# Shaping a nanobody against HypA

The target is HypA from Pseudomonadota, a nickel metallochaperone involved in hydrogenase maturation.

Target sequence: MHEQHLMQDVMRQIESVASREQAGEILRVRVWLGALSHFSAASFTEHFRRLAAGSCMQNASLELTKSEDIHHPDAQGVIIESIDVSPPVAGREDTKMTCSRSREC

Starting nanobody: QVQLQESGGGLVQAGGSLRLSCAASGITLSSYNAAWYRQTPGKQRERIAIIGRFGATDYVDSVKGRFTISRDDAKNTMYLQMNSLIPEDTAVYYCNLYRYGNDGNEDFWGRGTQVTVSS

In silico complex, binder last:
Amino acid sequence: MHEQHLMQDVMRQIESVASREQAGEILRVRVWLGALSHFSAASFTEHFRRLAAGSCMQNASLELTKSEDIHHPDAQGVIIESIDVSPPVAGREDTKMTCSRSREC
Amino acid sequence: QVQLQESGGGLVQAGGSLRLSCAASGITLSSYNAAWYRQTPGKQRERIAIIGRFGATDYVDSVKGRFTISRDDAKNTMYLQMNSLIPEDTAVYYCNLYRYGNDGNEDFWGRGTQVTVSS
């Protein structure tokens, strides 16, 4: 339940960035995992890959840092540190603000 | 077979509100991104609002603050709440569902519903 909501929020934040940047796809996502979050690097990766299927994030590389600082103000959560995007692919030219890609991204 | 059914269009006075609905059948809405488009005669169809699978939204400037896109995946329906309508909002409104696939993208359209805003 809490992991599902946190993961959905992460995915929504990435989706929002893709929309604002009119990105064709997400190339890389860097995420900081709080020491008291319920995620390991492995569990975060598993959740991310399952949810990213069929989205502009489906082929993104994922770089994770798990914090050991239990006193960090954000220790119970996760922080998206950066998102690398590509430009839109030629031939997919609607005016969408979200990812819009052919198979050949 | 996939069908998208728009409803909620009609005639409304300027300053009024309408809520458009798009009911999907033959597919599961939660697997798709959704958008509303509109078209006036002689012009290209314009995408005015988007809601992603994870709930991110975006709008063209002409409707920001007045229109709100939403989705109810449990009811397999998406919505466009249209407030503070002006005559320039008069158009045929279409719902659109789309998603990415490794074999190519999927793209479905409704038949459209007329919205007419009188001064």

The starting binder sits against the target's helix around Glu15 and the stretch from Leu51 to Gln58. Numbering is sequential along each chain, not by an antibody scheme. All structures and outcomes here are model predictions, untested by experiment. Each variant is compared with the parent sequence, the best design so far.

## CDR2 and its surroundings

The binder's Ala56 packs against target Glu15 and Ser16, and its backbone hydrogen-bonds to Glu15. What is the expected binding outcome of Ala56→Gly?

Probably diminished binding. The variant has no reliable placement on the target. Glycine removes a methyl group and loosens the backbone, either of which could unsettle this contact.

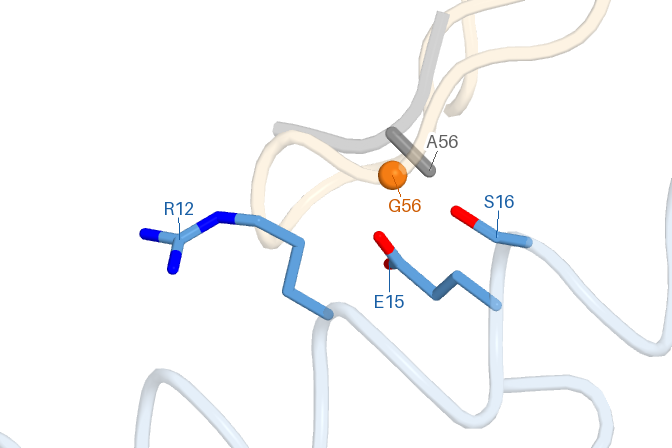
Ala56→Gly near target Arg12, Glu15 and Ser16, with the old side chain gray, the new one orange and target residues blue. Throughout, dashed lines are the polar contacts of just the one model drawn; the text counts only contacts that most of the models share.

The binder's Asn33, in CDR1, grazes target Glu15, while its Arg53 hydrogen-bonds through its backbone to Glu15 and also bonds to the target's Ala53 backbone. Is Asn33→Lys/Arg53→Phe predicted to be neutral for binding?

No, it looks detrimental, with no convincing pose. Phenylalanine cannot donate arginine's side-chain hydrogen bonds, although the lysine may share the blame.

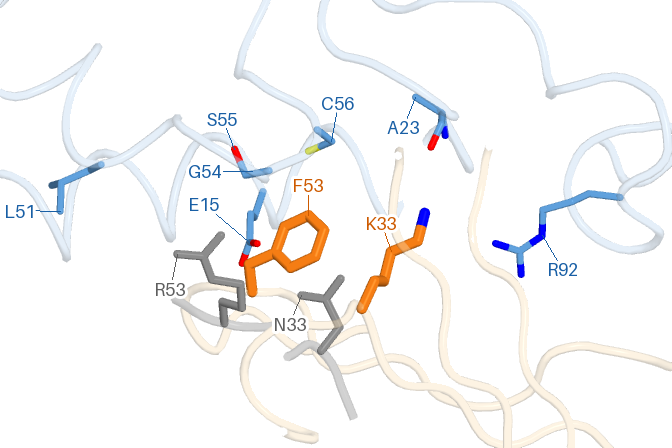
Asn33→Lys/Arg53→Phe with target Glu15, Leu51, Gly54 and Ser55.

Neither Ile50 in the binder's CDR2 nor Asn105 in its CDR3 touches the target steadily. How would Ile50→Trp/Asn105→Trp change the modelled engagement?

It weakens engagement, and the binder's position becomes uncertain. No lost contact explains this, though either bulky ring might distort a loop.

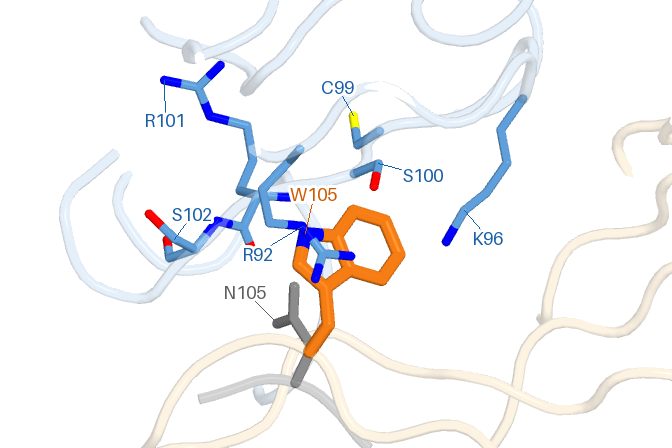
Asn105→Trp, laid onto the parent's pose, near target Arg92, Lys96 and Cys99.

## Across CDR2 and CDR3

The binder's Tyr98, in CDR3, also lacks a steady target contact. Is Tyr98→Arg predicted to bind better or worse than the parent sequence?

Far better, and Arg98 is carried forward. It makes no steady contact itself, but the pose shifts: the binder's framework Arg47 now hydrogen-bonds to the backbone of target Ser19, and the binder's Asp58 packs on that serine. The benefit seems indirect, perhaps arising from how CDR3 sits.

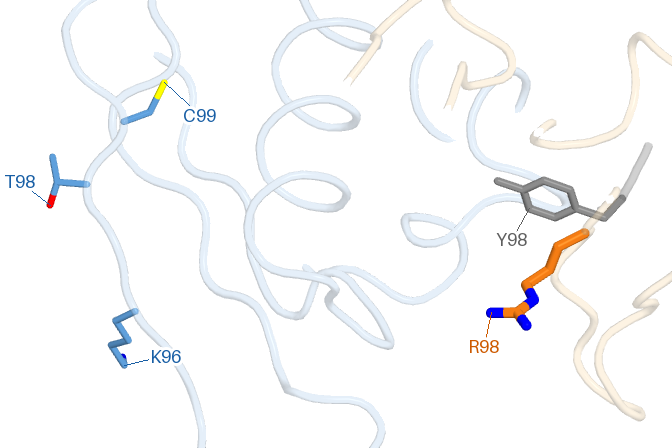
Tyr98→Arg near target Lys96, Thr98 and Cys99.

The binder's Arg53 now bonds to the backbones of target Ala53 and Gly54 as well as to Glu15, and its Ala56 still rests on Glu15 and Ser16. True or false: Arg53→Lys/Ala56→Gly would cost some predicted binding.

True, and the loss is large. In a shifted pose, Lys53 keeps the Glu15 and Ala53 bonds but loses Gly54. Gly56 keeps its backbone bond but no longer packs, and a new bond from binder Thr57 to target Ser16 does not compensate. The glycine is a plausible culprit, having already fared badly alone.

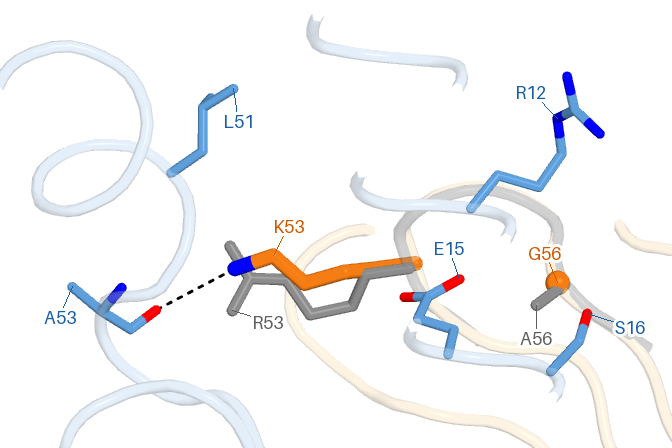
Arg53→Lys/Ala56→Gly near target Glu15, Ser16 and Ala53, with the old binder laid onto the new pose.

The binder's Phe54 packs among target Met11, Arg12, Glu15, Leu51 and Met57, with a backbone bond to Glu15. Would you expect Phe54→Leu to destabilise the complex?

Yes, it is predicted to be severely destabilised, with no dependable pose. Leucine is hydrophobic too, but probably cannot fill this largely nonpolar patch as a broad, flat ring does.

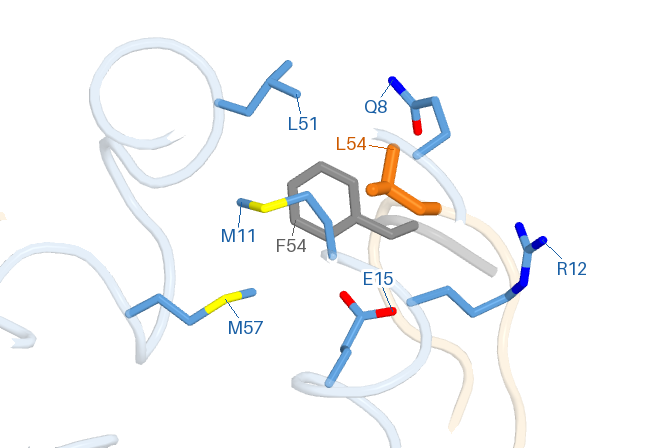
Phe54→Leu, laid onto the parent's pose, among target Met11, Arg12, Glu15, Leu51 and Met57.

The binder's Tyr100 lies on target Ser55 and Cys56 and shares a backbone-to-backbone hydrogen bond with Gly54. What is the expected outcome of Tyr100→Ser?

Probably weaker binding. The pose moves, Ser100 bonds to the backbone of target Glu104 instead, and binder Arg47 and Asp58 lose their contacts with target Ser19. The ring's packing apparently helps orient the whole binder.

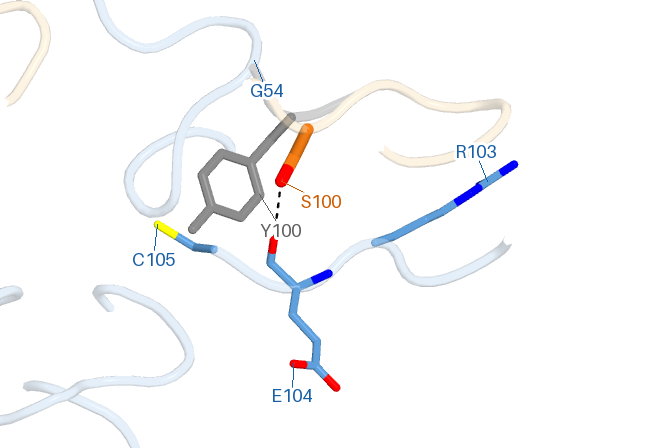
Tyr100→Ser with target Gly54, Arg103, Glu104 and Cys105, the old binder laid onto the new pose.

The binder's Arg53 still links target Glu15 with the Ala53 and Gly54 backbones. Is Arg53→Trp a neutral change in the model?

No, it is detrimental. Trp53 keeps the Glu15 bond and packs on target Gly54 and Ser55, but the bonds to the target backbone disappear. As the pose shifts, binder Phe54, Arg99 and Tyr100 gain contacts, while binder Gly55 loses its bond to target Glu15. Extra packing seems a poor trade for a flexible, positive side chain that can reach backbone carbonyls.

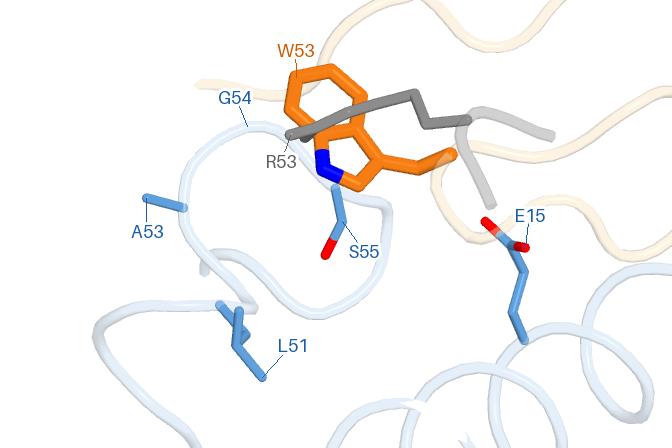
Arg53→Trp near target Glu15, Ala53, Gly54 and Ser55, with the old binder laid onto the new pose.

## Along the CDR3 loop

The binder's Tyr100 contacts target Gly54, Ser55 and Cys56, while its Gly101 only brushes Gln58. How would Tyr100→Leu/Gly101→Ser affect predicted engagement?

It weakens engagement greatly, leaving no credible docking. Losing the aromatic ring would fit the result with serine at position 100, but the two replacements cannot be separated here.

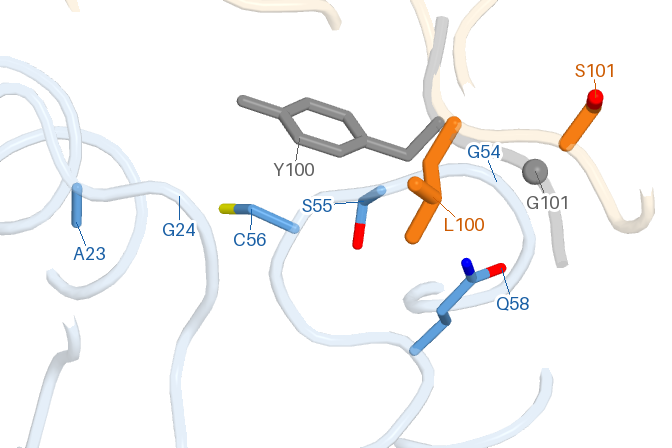
Tyr100→Leu/Gly101→Ser, laid onto the parent's pose, near target Gly54, Ser55, Cys56 and Gln58.

The binder's Asn105 has no lasting contact with the target. Should Asn105→Pro be expected to bind better or worse?

Better, and Pro105 joins the parent sequence. The proline makes no steady contact either, but the pose adjusts and the backbone of binder Gly101 bonds to target Gln58. Proline restricts the backbone and may hold CDR3 in a useful shape.

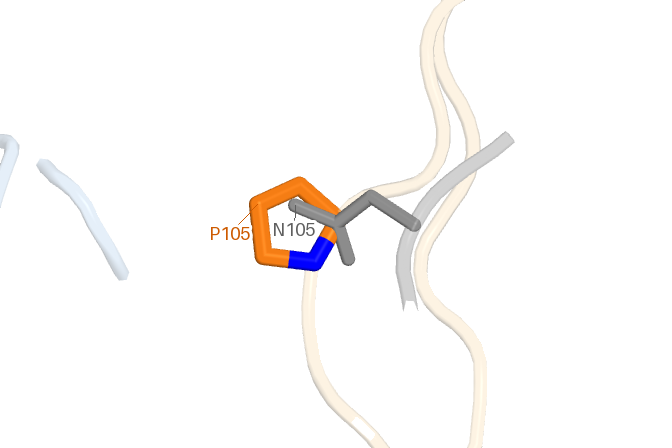
Asn105→Pro, with no target residue close enough to be drawn.

The binder's Arg53 now bonds to target Glu15 and the Leu51 and Ala53 backbones, and its Gly101 bonds to Gln58. True or false: Arg53→Lys/Gly101→Asp would reduce predicted binding.

False; it gains binding, and both replacements are kept. Lys53 retains the Glu15 and Ala53 bonds. Asp101 forms a salt bridge with target Arg92 and a backbone bond to Asn59. Binder Phe54 adds packing on target Ser55, and binder Tyr100 and Asn102 engage Gln58. The charge pair is an appealing explanation, though neither replacement is tested alone. Lysine is evidently compatible with this site, which adds to the suspicion of Gly56 in the earlier pair.

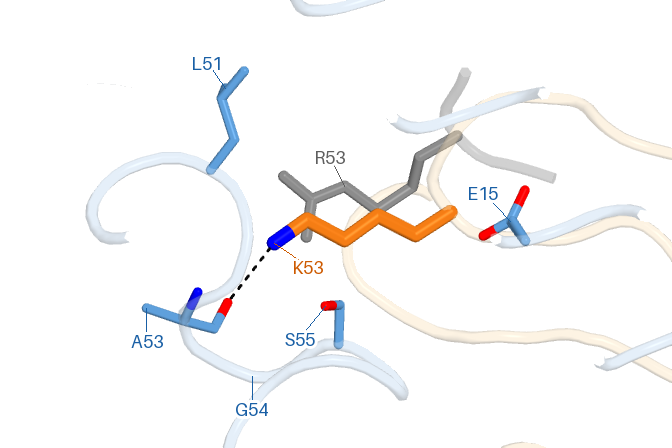
Arg53→Lys near target Glu15, Leu51, Ala53, Gly54 and Ser55.

The binder's Arg99 skims target Gly54. Its Pro105 now packs on target Val89 and Gly91 and pairs backbones with Arg92. Would you expect Arg99→Ile/Pro105→Asp to destabilise the complex?

Yes, heavily, and the model finds no settled pose. Aspartate would give up proline's rigidity and nonpolar surface, although the isoleucine may also disturb the loop.

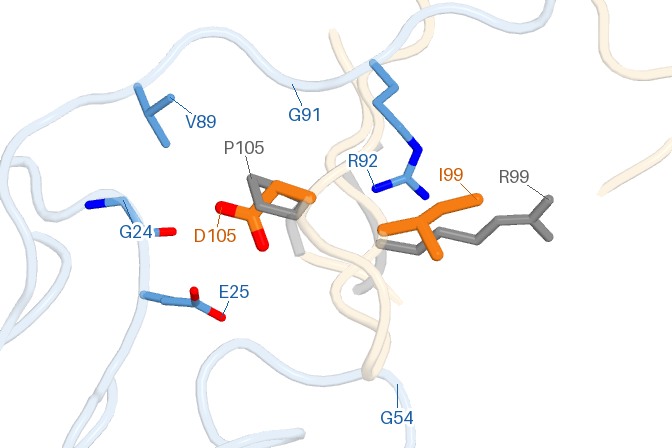
Arg99→Ile/Pro105→Asp, laid onto the parent's pose, near target Gly54, Val89, Gly91 and Arg92.

## The helix face and the ends of CDR3

The binder's Ala56 remains tucked against target Glu15 and Ser16. What is the expected binding outcome of Ala56→Trp?

Probably much poorer binding, with no trustworthy placement. Tryptophan is likely too large for a position so close to the helix. Since glycine also does worse, the space seems suited to a methyl group.

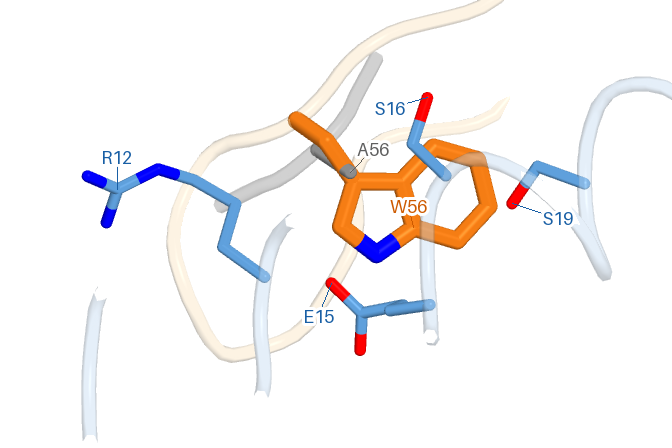
Ala56→Trp, laid onto the parent's pose, beside target Arg12, Glu15, Ser16 and Ser19.

The binder's Phe108 makes only glancing contact with target Met97. Is Phe108→Val neutral as far as predicted binding goes?

Yes, roughly neutral, and the parent sequence stays. Val108 has no steady target contact, suggesting that the ring contributes little at this edge.

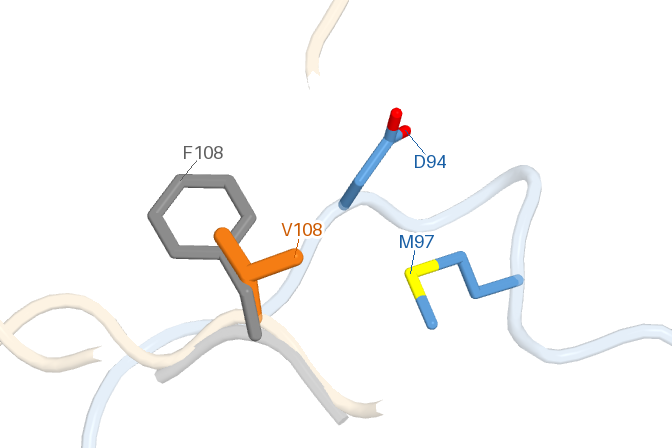
Phe108→Val near target Asp94 and Met97.

The binder's Phe54 packs on target Met11, Arg12, Glu15, Leu51, Ser55 and Met57. Its backbone bonds to Arg12 and Glu15, and that of binder Gly55 bonds to Glu15. How would Phe54→Ile/Gly55→Arg change the modelled engagement?

It weakens engagement sharply, and no clear pose emerges. Isoleucine may underfill the patch, as leucine seems to, while arginine could crowd the loop against the helix. Either might suffice.

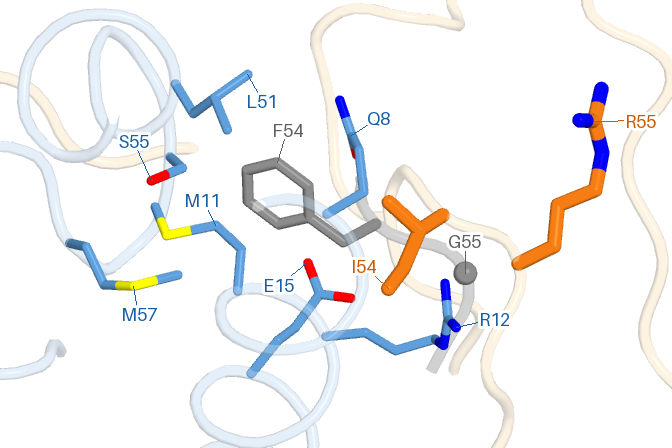
Phe54→Ile/Gly55→Arg, laid onto the parent's pose, near target Met11, Arg12, Glu15, Leu51 and Met57.

The binder's Ala56 touches target Glu15 and Ser16, and its Arg98 now hydrogen-bonds to the backbone of target Val89. Is Ala56→Trp/Arg98→Leu predicted to bind better or worse?

Far worse, without a well-defined complex. Leucine cannot make arginine's side-chain bond, but Trp56 alone already causes a large drop, so the cost of Leu98 is unknown.

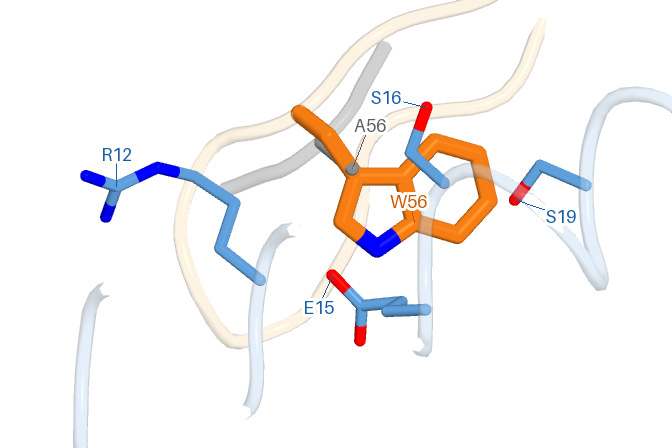
Ala56→Trp, laid onto the parent's pose, with target Arg12, Glu15, Ser16 and Ser19.

## What HypA asks of a binder

The best design carries Arg53→Lys/Tyr98→Arg/Gly101→Asp/Asn105→Pro. It is predicted to bind far better than the starting nanobody, with a confidently modelled interface.

Final sequence: QVQLQESGGGLVQAGGSLRLSCAASGITLSSYNAAWYRQTPGKQRERIAIIGKFGATDYVDSVKGRFTISRDDAKNTMYLQMNSLIPEDTAVYYCNLRRYDNDGPEDFWGRGTQVTVSS

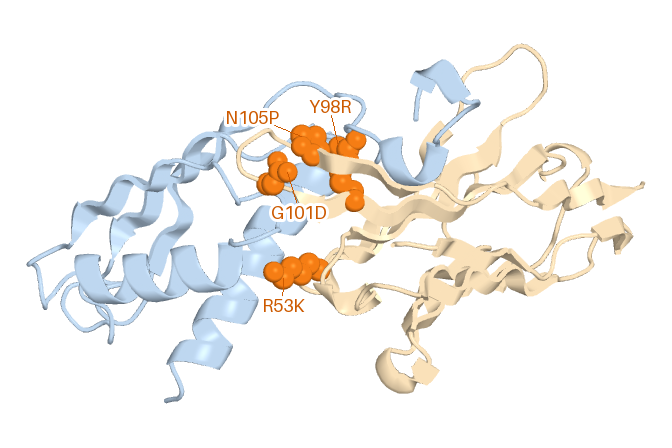
The final complex, with the target pale blue, the binder pale orange and side chains that differ from the start as orange spheres.

At the target's helix, the predictions favor a CDR2 whose backbone, from binder position 53 to 56, hydrogen-bonds to Glu15. They favor phenylalanine at 54 against target Met11, Leu51 and Met57, alanine at 56, and lysine or arginine at 53 to reach the target's Ala53 backbone. Binder Arg47 and Asp58 add support around target Ser19.

In CDR3, they favor tyrosine at 100, lying along the target's Gly54 to Cys56 stretch and Gln58. Arginine at 98 and proline at 105 each help before showing any steady contact, and both end up against the target loop running from Val89 to Glu93. Aspartate at 101 complements that loop's Arg92, though its benefit is seen only alongside Lys53. Binder position 108 tolerates a smaller side chain.

The predictions argue against exchanging the binder's rings at 54 or 100 for smaller side chains, placing an aromatic residue at 53, or making position 56 either bare or bulky.